# Building a nanobody interface against HTH-type transcriptional regulator CynR

The target is the HTH-type transcriptional regulator CynR from *Silicimonas* sp., and the binder is a nanobody.

Target sequence: MNPLTMKHLRYFEALARLGHFGRAAEDCAITQPALSMQIRELEEIVGAPLVERAARQIRLTALGEDFAARARDPARGRRAG

Starting nanobody sequence: QVQLVESGGGSVQAGGSLRLSCVASGDISSFNVVGWFRQAPGKEREGVAALFRVVGITYYADSVKGRFTVSLDNAKNTVYLQMNSLKPEDTALYYCAAAKRVGTDPLAPSDFSYWGQGTQVTVSA

A model of the two together, with the target as the first chain:
């Protein structure tokens, strides 16, 4: 199992903000298949789905919402105020 | 091949506190989620709290929010459930459980593969 990386956090944050794999991939300067693979890897590391893929537009799971909020928190508390 | 052993159960008066421990052993790298469940006599097992080990995110049943706290000590491979402001309705056999992956409801018992033996908590009025 690969460790959680800052790349996972950046990619997931972009996906959560933009709501579309294609737009998030453009924002991150990677291909959409590469983004999708990284999100799946993140879900395996975490142990639950973060996004619901059944709808046309991406919707976050409850865990996905919580993780998105944490992904916006810079450097795990290194930001003093 | 994960073993889970609960401890810390007992009898307390309403308003009291208990801390349950769940020590994990075996292939502990094989699970990512730890849950606390409880079962009162004549009732179905219900989820109480869950903790996602890698990200540290926690979830609680509405009936225990603000009173119970789940935490992890990685050095001891131990998950705790701190139970404050206990009520008679909290009386149950409490189980620790582990899963590699859960669905969108992190408190669903059917997603958990490994289970401890349970520790009894009794809260008297």
């Amino acid at each position: 199992m690969n460790p959680l990386t800052m790349k996972h956090l950046r990619y997931f944050e972009a996906l959560a903000r933009l709501g579309h794999f294609g737009r998030a991939a453009e924002d991150c300067a990677i291909t959409q298949p590469a983004l999708s693979m990284q999100i799946r890897e993140l879900e395996e590391i975490v142990g639950a789905p973060l996004v619901e893929r059944a709808a046309r537009q991406i919707r976050l799971t409850a865990l996905g919402e919580d993780f998105a909020a944490r992904a916006r928190d810079p450097a795990r508390g290194r930001r003093a105020g | 091949q994960v073993q889970l052993v609960e401890s810390g159960g007992g009898s307390v008066q309403a308003g009291g506190s208990l801390r349950l421990s769940c020590v994990a052993s075996g292939d502990i790298s094989s699970f990512n989620v730890v849950g606390w469940f409880r079962q009162a006599p004549g009732k179905e097992r219900e989820g109480v709290a869950a903790l996602f080990r890698v990200v540290g995110i926690t979830y609680y049943a509405d009936s225990v929010k603000g009173r119970f706290t789940v935490s992890l000590d990685n050095a001891k491979n131990t998950v705790y459930l701190q139970m404050n402001s206990l009520k008679p309705e909290d009386t149950a056999l409490y189980y620790c459980a582990a899963a590699k992956r859960v669905g969108t409801d992190p408190l669903a018992p059917s997603d958990f593969s490994y289970w401890g033996q349970g520790t009894q908590v009794t809260v008297s009025a």

Nothing here was measured in a laboratory: the structures are computed models, and each change was judged by how favorable the prediction model found the resulting interface.

## Round 1: V54Y

The first change replaced Val54 in the binder's CDR2 with tyrosine (numbering simply counts along the chain). In the starting design, which was the first baseline, Val54 rested against the target's Leu4, in a loop near the start of the chain, and Ile45, in a helix. Tyrosine is larger, aromatic and carries a hydroxyl group.

The variant was predicted to bind more weakly, so the baseline kept Val54. The model did not place the new side chain with confidence, and the contacts give no explanation for the loss.

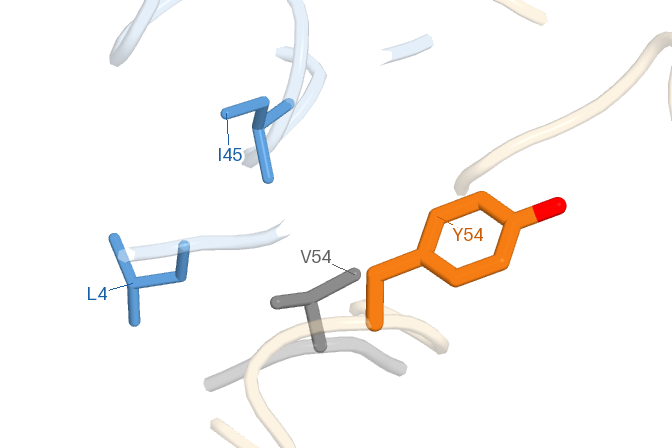
V54Y in close-up, with the old side chain in gray, the new one in orange and the target's Leu4 and Ile45 in blue. Dashes in these pictures mark polar contacts in a single prediction; the text counts only contacts that most of the models share.

## Round 2: V55T

Next door in CDR2, Val55 sat against the target's Val46 and Phe67, both nonpolar helix residues. The change to threonine kept a similar size and shape while swapping a methyl group for a hydroxyl.

This was computed to be strongly unfavorable, and Val55 stayed. No reliable position emerged for the threonine. A likely reason is polarity: a hydroxyl gains little beside two nonpolar side chains.

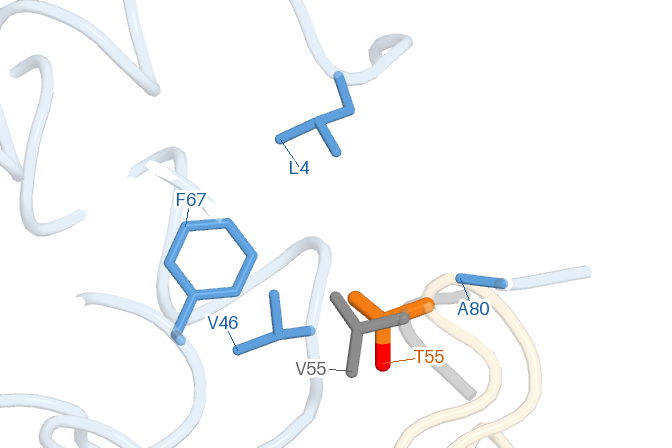
V55T in close-up, with the target's Leu4, Val46, Phe67 and Ala80.

## Round 3: F52W

Phe52, also in CDR2, lay against Val46, Ala48 and Leu63 of the target. Tryptophan in its place kept the aromatic character and added bulk.

The variant was predicted to bind much more weakly than the baseline, which therefore kept Phe52. Again the model was unsure where the new side chain belonged. The larger ring system may simply have been too big for this spot.

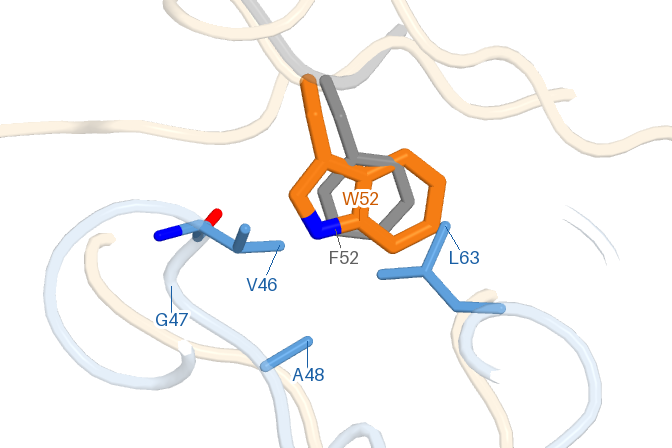
F52W in close-up, with the target's Val46, Gly47, Ala48 and Leu63.

## Round 4: V54Y and V55I

Two neighboring changes were made together. Val54, touching the target's Leu4 and Ile45, became tyrosine as in round 1; Val55, touching Val46 and Phe67, became isoleucine, which is one carbon larger and still nonpolar.

Together they were predicted to bind more tightly, and both were carried into the new baseline. Tyr54 now packed against Asn2, Pro3 and Ile45, and its backbone hydrogen-bonded to Asn2. Ile55 kept Val46 and Phe67, with a backbone hydrogen bond to Arg70. The binder's Tyr59 lost its packing on Ala62. Since V54Y alone had been unfavorable, the gain depended on V55I being present, but V55I was never tried alone.

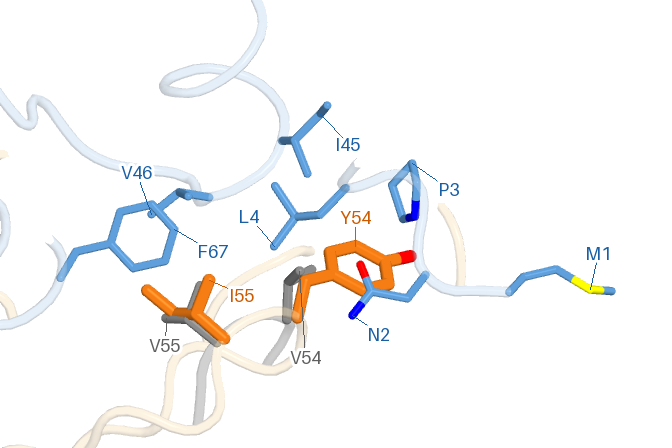
V54Y and V55I in close-up, with the target's Met1, Asn2, Pro3, Leu4, Ile45, Val46 and Phe67.

## Round 5: Y59K

Tyr59, toward the end of CDR2, packed on the target's Leu63 and hydrogen-bonded to Asp66, an acidic helix residue. The change put lysine there, trading an aromatic ring for a flexible, positively charged chain.

The model computed this to be favorable, and Lys59 joined the baseline. The hydrogen bond gave way to a salt bridge with Asp66. Opposite charges attract, which probably accounts for the improvement.

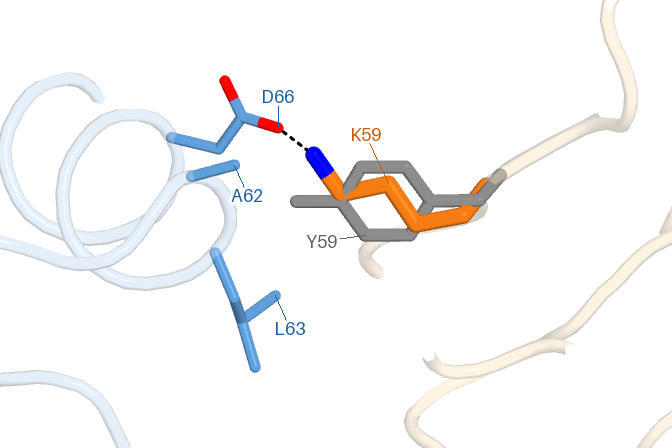
Y59K in close-up, with the target's Ala62, Leu63 and Asp66.

## Round 6: F52I and V102A

This round paired a CDR2 change with one in CDR3. Phe52, against the target's Val46, Ala48 and Leu63, became isoleucine. Val102, whose backbone hydrogen-bonded to the backbone of Gly47 in a target loop, became alanine.

The pair was predicted to bind much more weakly, and neither change was kept. Neither new residue was placed with confidence. Both lost nonpolar bulk, which may have mattered, but the result cannot be divided between them.

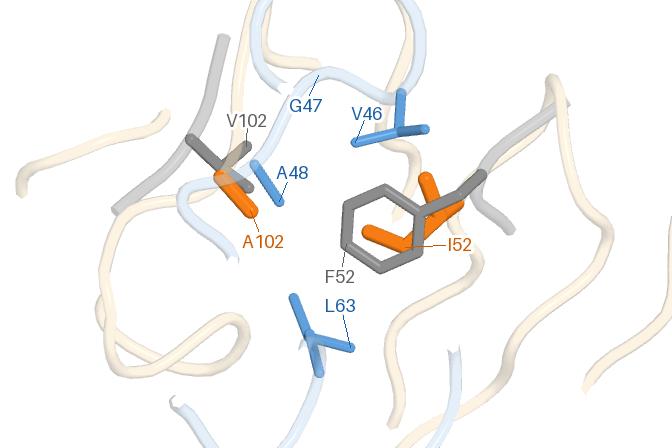
F52I and V102A in close-up, with the target's Val46, Gly47, Ala48 and Leu63.

## Round 7: V102G

Here Val102 was changed alone, to glycine. The baseline valine shared a backbone-to-backbone hydrogen bond with the target's Gly47, a kind of bond that glycine can also form in principle.

The outcome was strongly unfavorable by computation, so Val102 remained. The model no longer gave a dependable arrangement at this position. Glycine has no side chain and makes a backbone more flexible, which may have left this part of CDR3 poorly held.

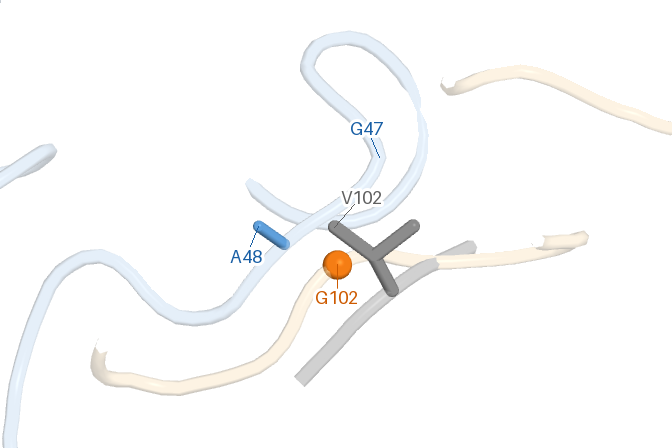
V102G in close-up, with the target's Gly47 and Ala48.

## Round 8: K59R

Lys59, in its salt bridge with the target's Asp66, was changed to arginine. The positive charge stayed; the group carrying it became larger.

Arginine was predicted to bind more weakly, and the baseline held on to lysine. Arg59 kept the salt bridge, and its side chain added a hydrogen bond to the backbone of Ala62. On contacts alone this looks no poorer than lysine, so they do not explain the result.

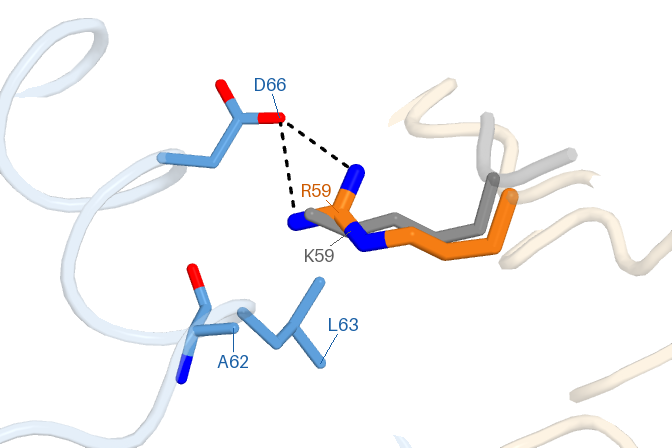
K59R in close-up, with the target's Ala62, Leu63 and Asp66.

## Round 9: K59H

The same lysine, paired with Asp66, was next replaced by histidine, a shorter side chain with an aromatic ring that is mostly uncharged at neutral pH.

This change was computed to be highly unfavorable and was dropped. His59 held no lasting contact with the target. Elsewhere, the binder's Tyr54 lost both its backbone hydrogen bond to Asn2 and its packing there, and moved onto Met1. Losing the dependable positive charge opposite Asp66 is the likely cause.

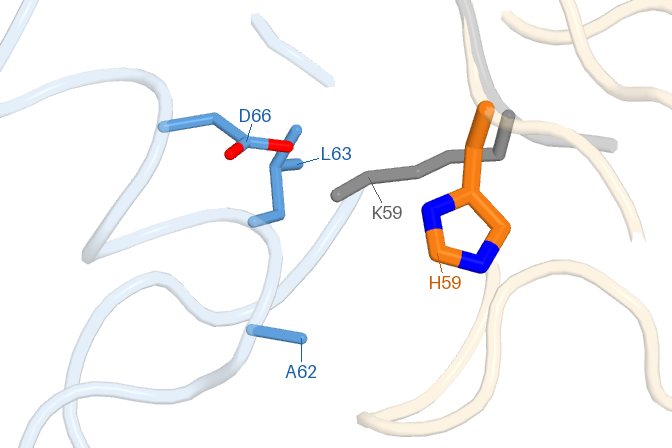
K59H in close-up, with the target's Ala62, Leu63 and Asp66.

## Round 10: K59F

Phenylalanine then took the place of Lys59, removing the charge facing Asp66 and offering a fully nonpolar ring.

Predicted binding became much weaker, and Lys59 stayed in the baseline. Phe59 did pack on Ala62 and Leu63, but the salt bridge was gone. Phe52 also lost Val46, and Tyr54 lost its packing and backbone hydrogen bond at Asn2. The new nonpolar contacts apparently did not make up for the missing charge.

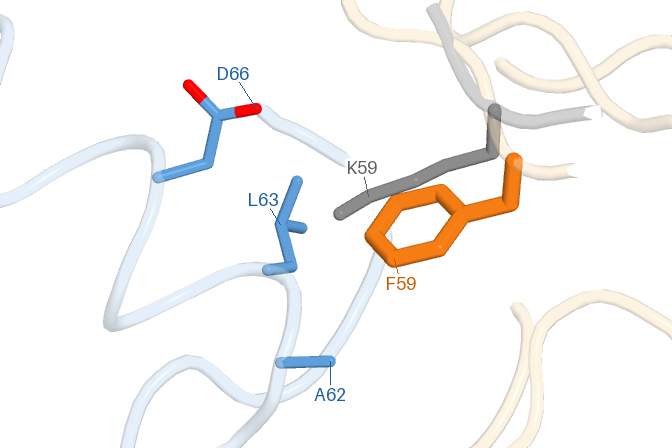
K59F in close-up, with the target's Ala62, Leu63 and Asp66.

## Round 11: I57F and R101K

Two distant positions changed together. Ile57, in CDR2, touched the target's Leu63, Asp66, Phe67 and Arg70, and became phenylalanine. Arg101, in CDR3, formed a salt bridge with Glu44 and packed on Gly47; it became lysine, keeping its charge.

The pair was computed to be unfavorable, and the baseline retained both original residues. Phe57 still reached the same four residues, while Lys101 kept its salt bridge and packed on Glu44 and Gly47. These contacts do not account for the loss, nor can it be assigned to either change.

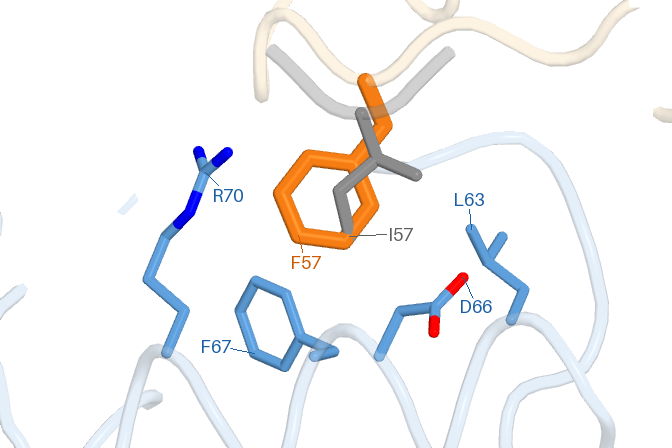
I57F in close-up, with the target's Leu63, Asp66, Phe67 and Arg70.

## Round 12: Y54L

Tyr54 packed on the target's Asn2, Pro3 and Ile45, with a backbone hydrogen bond to Asn2. The change was to leucine, which is nonpolar but smaller and not aromatic.

The leucine variant was predicted to bind far more weakly, and Tyr54 was retained. Leu54 made only slight contact with Ile45 and lost everything at Asn2 and Pro3. Its smaller side chain probably covers less of this surface.

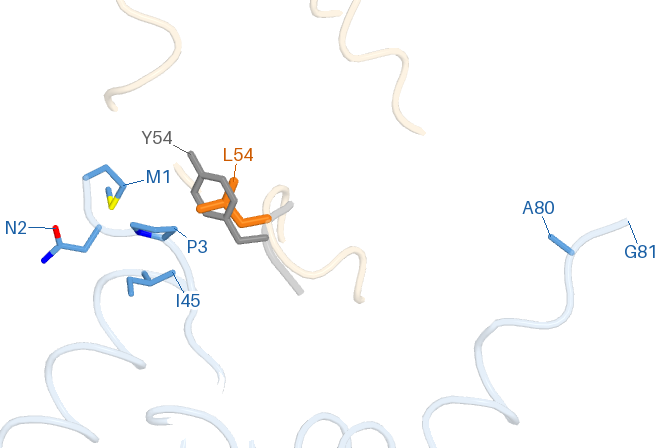
Y54L in close-up, with the target's Met1, Asn2, Pro3, Ile45, Ala80 and Gly81.

## Round 13: F52Y and G103D

Phe52, packed on the target's Val46, Ala48 and Leu63, became tyrosine, which adds a hydroxyl to the ring. In CDR3, Gly103, lightly touching Ala48 and Pro49, became the negatively charged aspartate.

Together these were predicted to bind more weakly, so neither was adopted. Tyr52 kept only Leu63, and Asp103 had just a light touch on Pro49, though the binder's Asn32 gained packing on Ile45. The added polarity may suit this largely nonpolar area poorly, but the two effects cannot be separated.

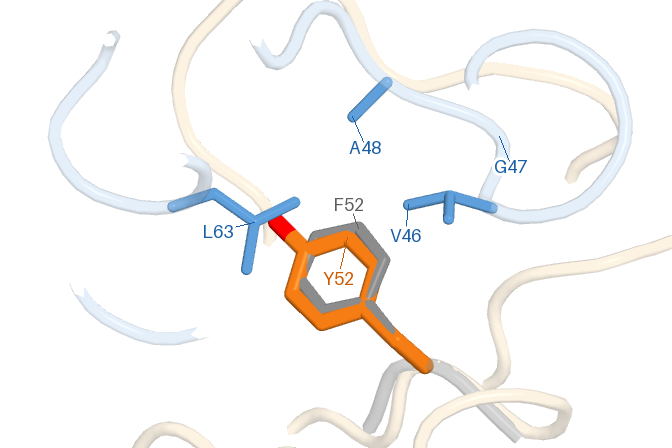
F52Y in close-up, with the target's Val46, Gly47, Ala48 and Leu63.

## Round 14: I57Y

Ile57 was changed again, this time alone and to tyrosine. In the baseline it lay against Leu63, Asp66, Phe67 and Arg70, all on target helices.

The model rated this change strongly unfavorable, and Ile57 stayed. Tyr57 kept Leu63 and Asp66 but lost Phe67 and Arg70. Val33 also came away from Gly47, and Tyr54 lost its packing and backbone hydrogen bond at Asn2. The larger, more polar side chain probably fits less well here.

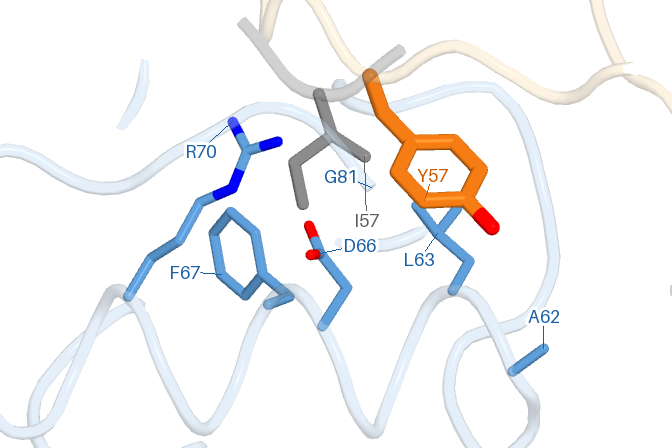
I57Y in close-up, with the target's Ala62, Leu63, Asp66, Phe67, Arg70 and Gly81.

## Round 15: I55W

Ile55, resting against the target's Val46 and Phe67, was replaced by tryptophan, a much larger aromatic residue.

Binding was predicted to be much weaker, and the baseline kept isoleucine. Trp55 made many new contacts: it packed on Phe67, Arg70, Gly77 and Arg78, its side chain hydrogen-bonded to the backbone of Gly77 and Arg78, and its own backbone bonded to Arg70. Tyr54 gained Leu4, and Thr104 gained Pro49. In exchange, Trp55 and Phe52 both lost Val46, Asn32 lost its hydrogen bond to the Glu44 backbone, and Tyr54 lost its backbone bond to Asn2. The tryptophan's bulk likely disturbed its neighbors.

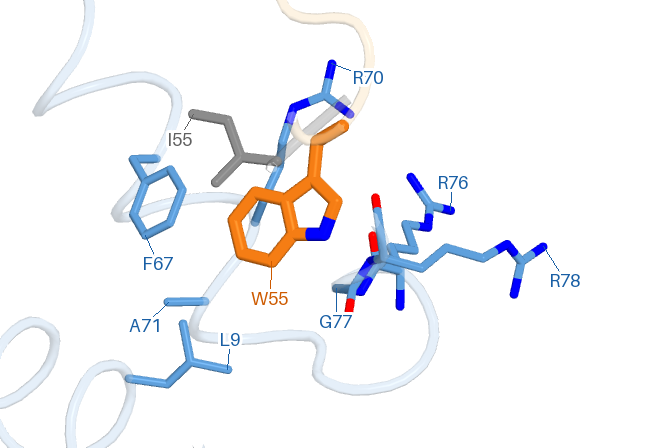
I55W in close-up, with the target's Leu9, Phe67, Arg70, Ala71, Arg76, Gly77 and Arg78.

## Round 16: K59V

Lys59, still in its salt bridge with Asp66, was changed to valine, which is short, nonpolar and uncharged.

The change was computed to be very unfavorable and was not carried forward. Val59 kept no stable contact with the target, and Tyr54 again lost its packing and backbone hydrogen bond at Asn2. Valine cannot pair with the charge on Asp66, the probable reason for the loss.

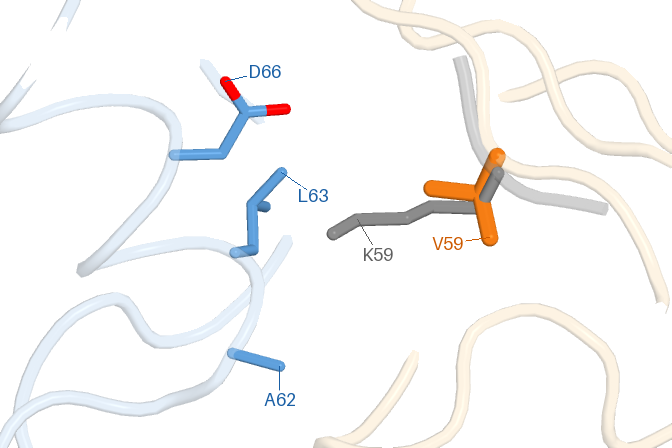
K59V in close-up, with the target's Ala62, Leu63 and Asp66.

## Round 17: N32P

In CDR1, the side chain of Asn32 hydrogen-bonded to the backbone of the target's Glu44. The change was to proline, a compact, nonpolar and rigid residue that cannot make that side-chain bond.

Proline was predicted to bind more tightly, and Pro32 entered the baseline. It packed on Ile45 and Val46, while the binder's Ile55 gained Leu63. A nonpolar side chain beside nonpolar Ile45 and Val46 seems a reasonable explanation.

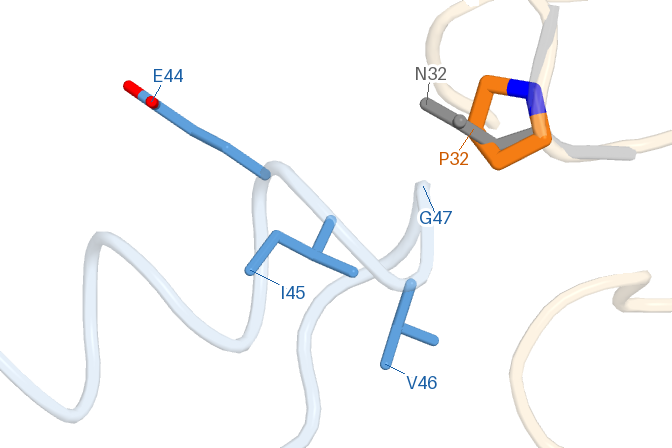
N32P in close-up, with the target's Glu44, Ile45, Val46 and Gly47.

## Round 18: Y54L

The change from round 12 was repeated, now with Pro32 in the baseline. Tyr54 still packed on Asn2, Pro3 and Ile45 and hydrogen-bonded to Asn2 through its backbone.

Leucine was again computed to be unfavorable, though less severely than before, and Tyr54 remained. Leu54 packed on Ile45 but lost Asn2 and Pro3, consistent with its smaller size.

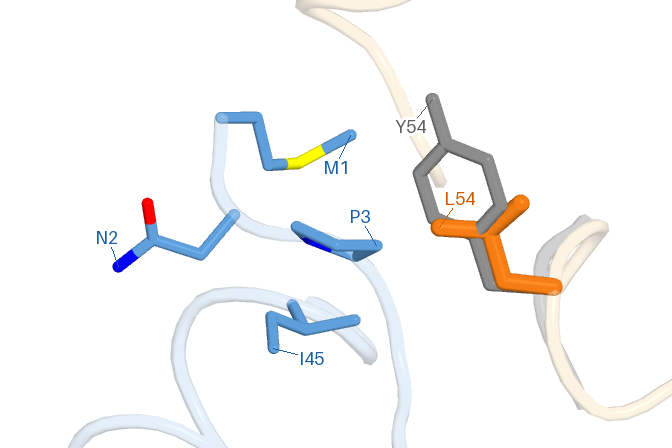
Y54L in close-up, with the target's Met1, Asn2, Pro3 and Ile45.

## The final design

The best design was the one reached in round 17, carrying N32P, V54Y, V55I and Y59K. It is predicted to bind much more tightly than the starting nanobody, and the model is confident in its interface.

Final nanobody sequence: QVQLVESGGGSVQAGGSLRLSCVASGDISSFPVVGWFRQAPGKEREGVAALFRYIGITKYADSVKGRFTVSLDNAKNTVYLQMNSLKPEDTALYYCAAAKRVGTDPLAPSDFSYWGQGTQVTVSA

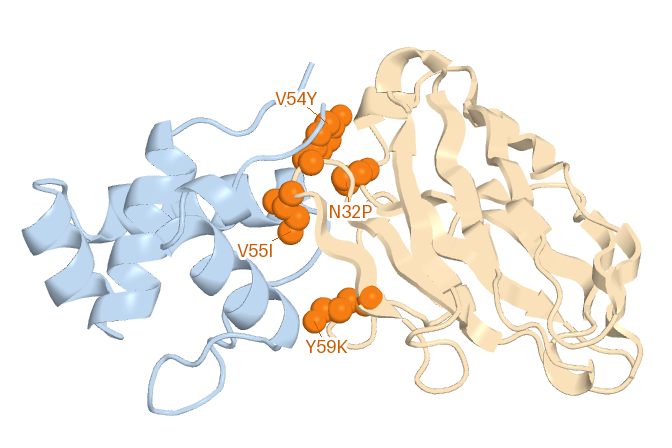
The whole final complex, with the target in pale blue, the binder in pale orange and the side chains that differ from the start as orange spheres.

## What this target wants from a binder

The predictions favor a mostly nonpolar CDR2 surface with one well-placed positive charge. At position 55, they favor a mid-sized nonpolar side chain against Val46, Leu63 and Phe67; threonine and tryptophan both fared much worse. Position 54 favors tyrosine over leucine, reaching Asn2, Pro3 and Ile45, but tyrosine helped only alongside Ile55.

Position 59 favors lysine, facing Asp66. Uncharged or mostly uncharged replacements did worse, and so did arginine, so charge alone is not enough.

Phenylalanine at 52 and isoleucine at 57 are best left alone: tryptophan at 52 and tyrosine at 57 were much worse by themselves. The other substitutions there were tested only in pairs, so they offer weaker evidence. In CDR3, Val102 should stay, since glycine was strongly unfavorable; Arg101 and Gly103 were changed only alongside other residues, leaving their roles uncertain. In CDR1, proline at 32 is favored against Ile45 and Val46. Val33 and Thr104 also touch the target but were never varied.

The broad advice is to match nonpolar side chains to the nonpolar helix surface, keep lysine opposite Asp66, and avoid oversized or polar replacements in the middle of CDR2.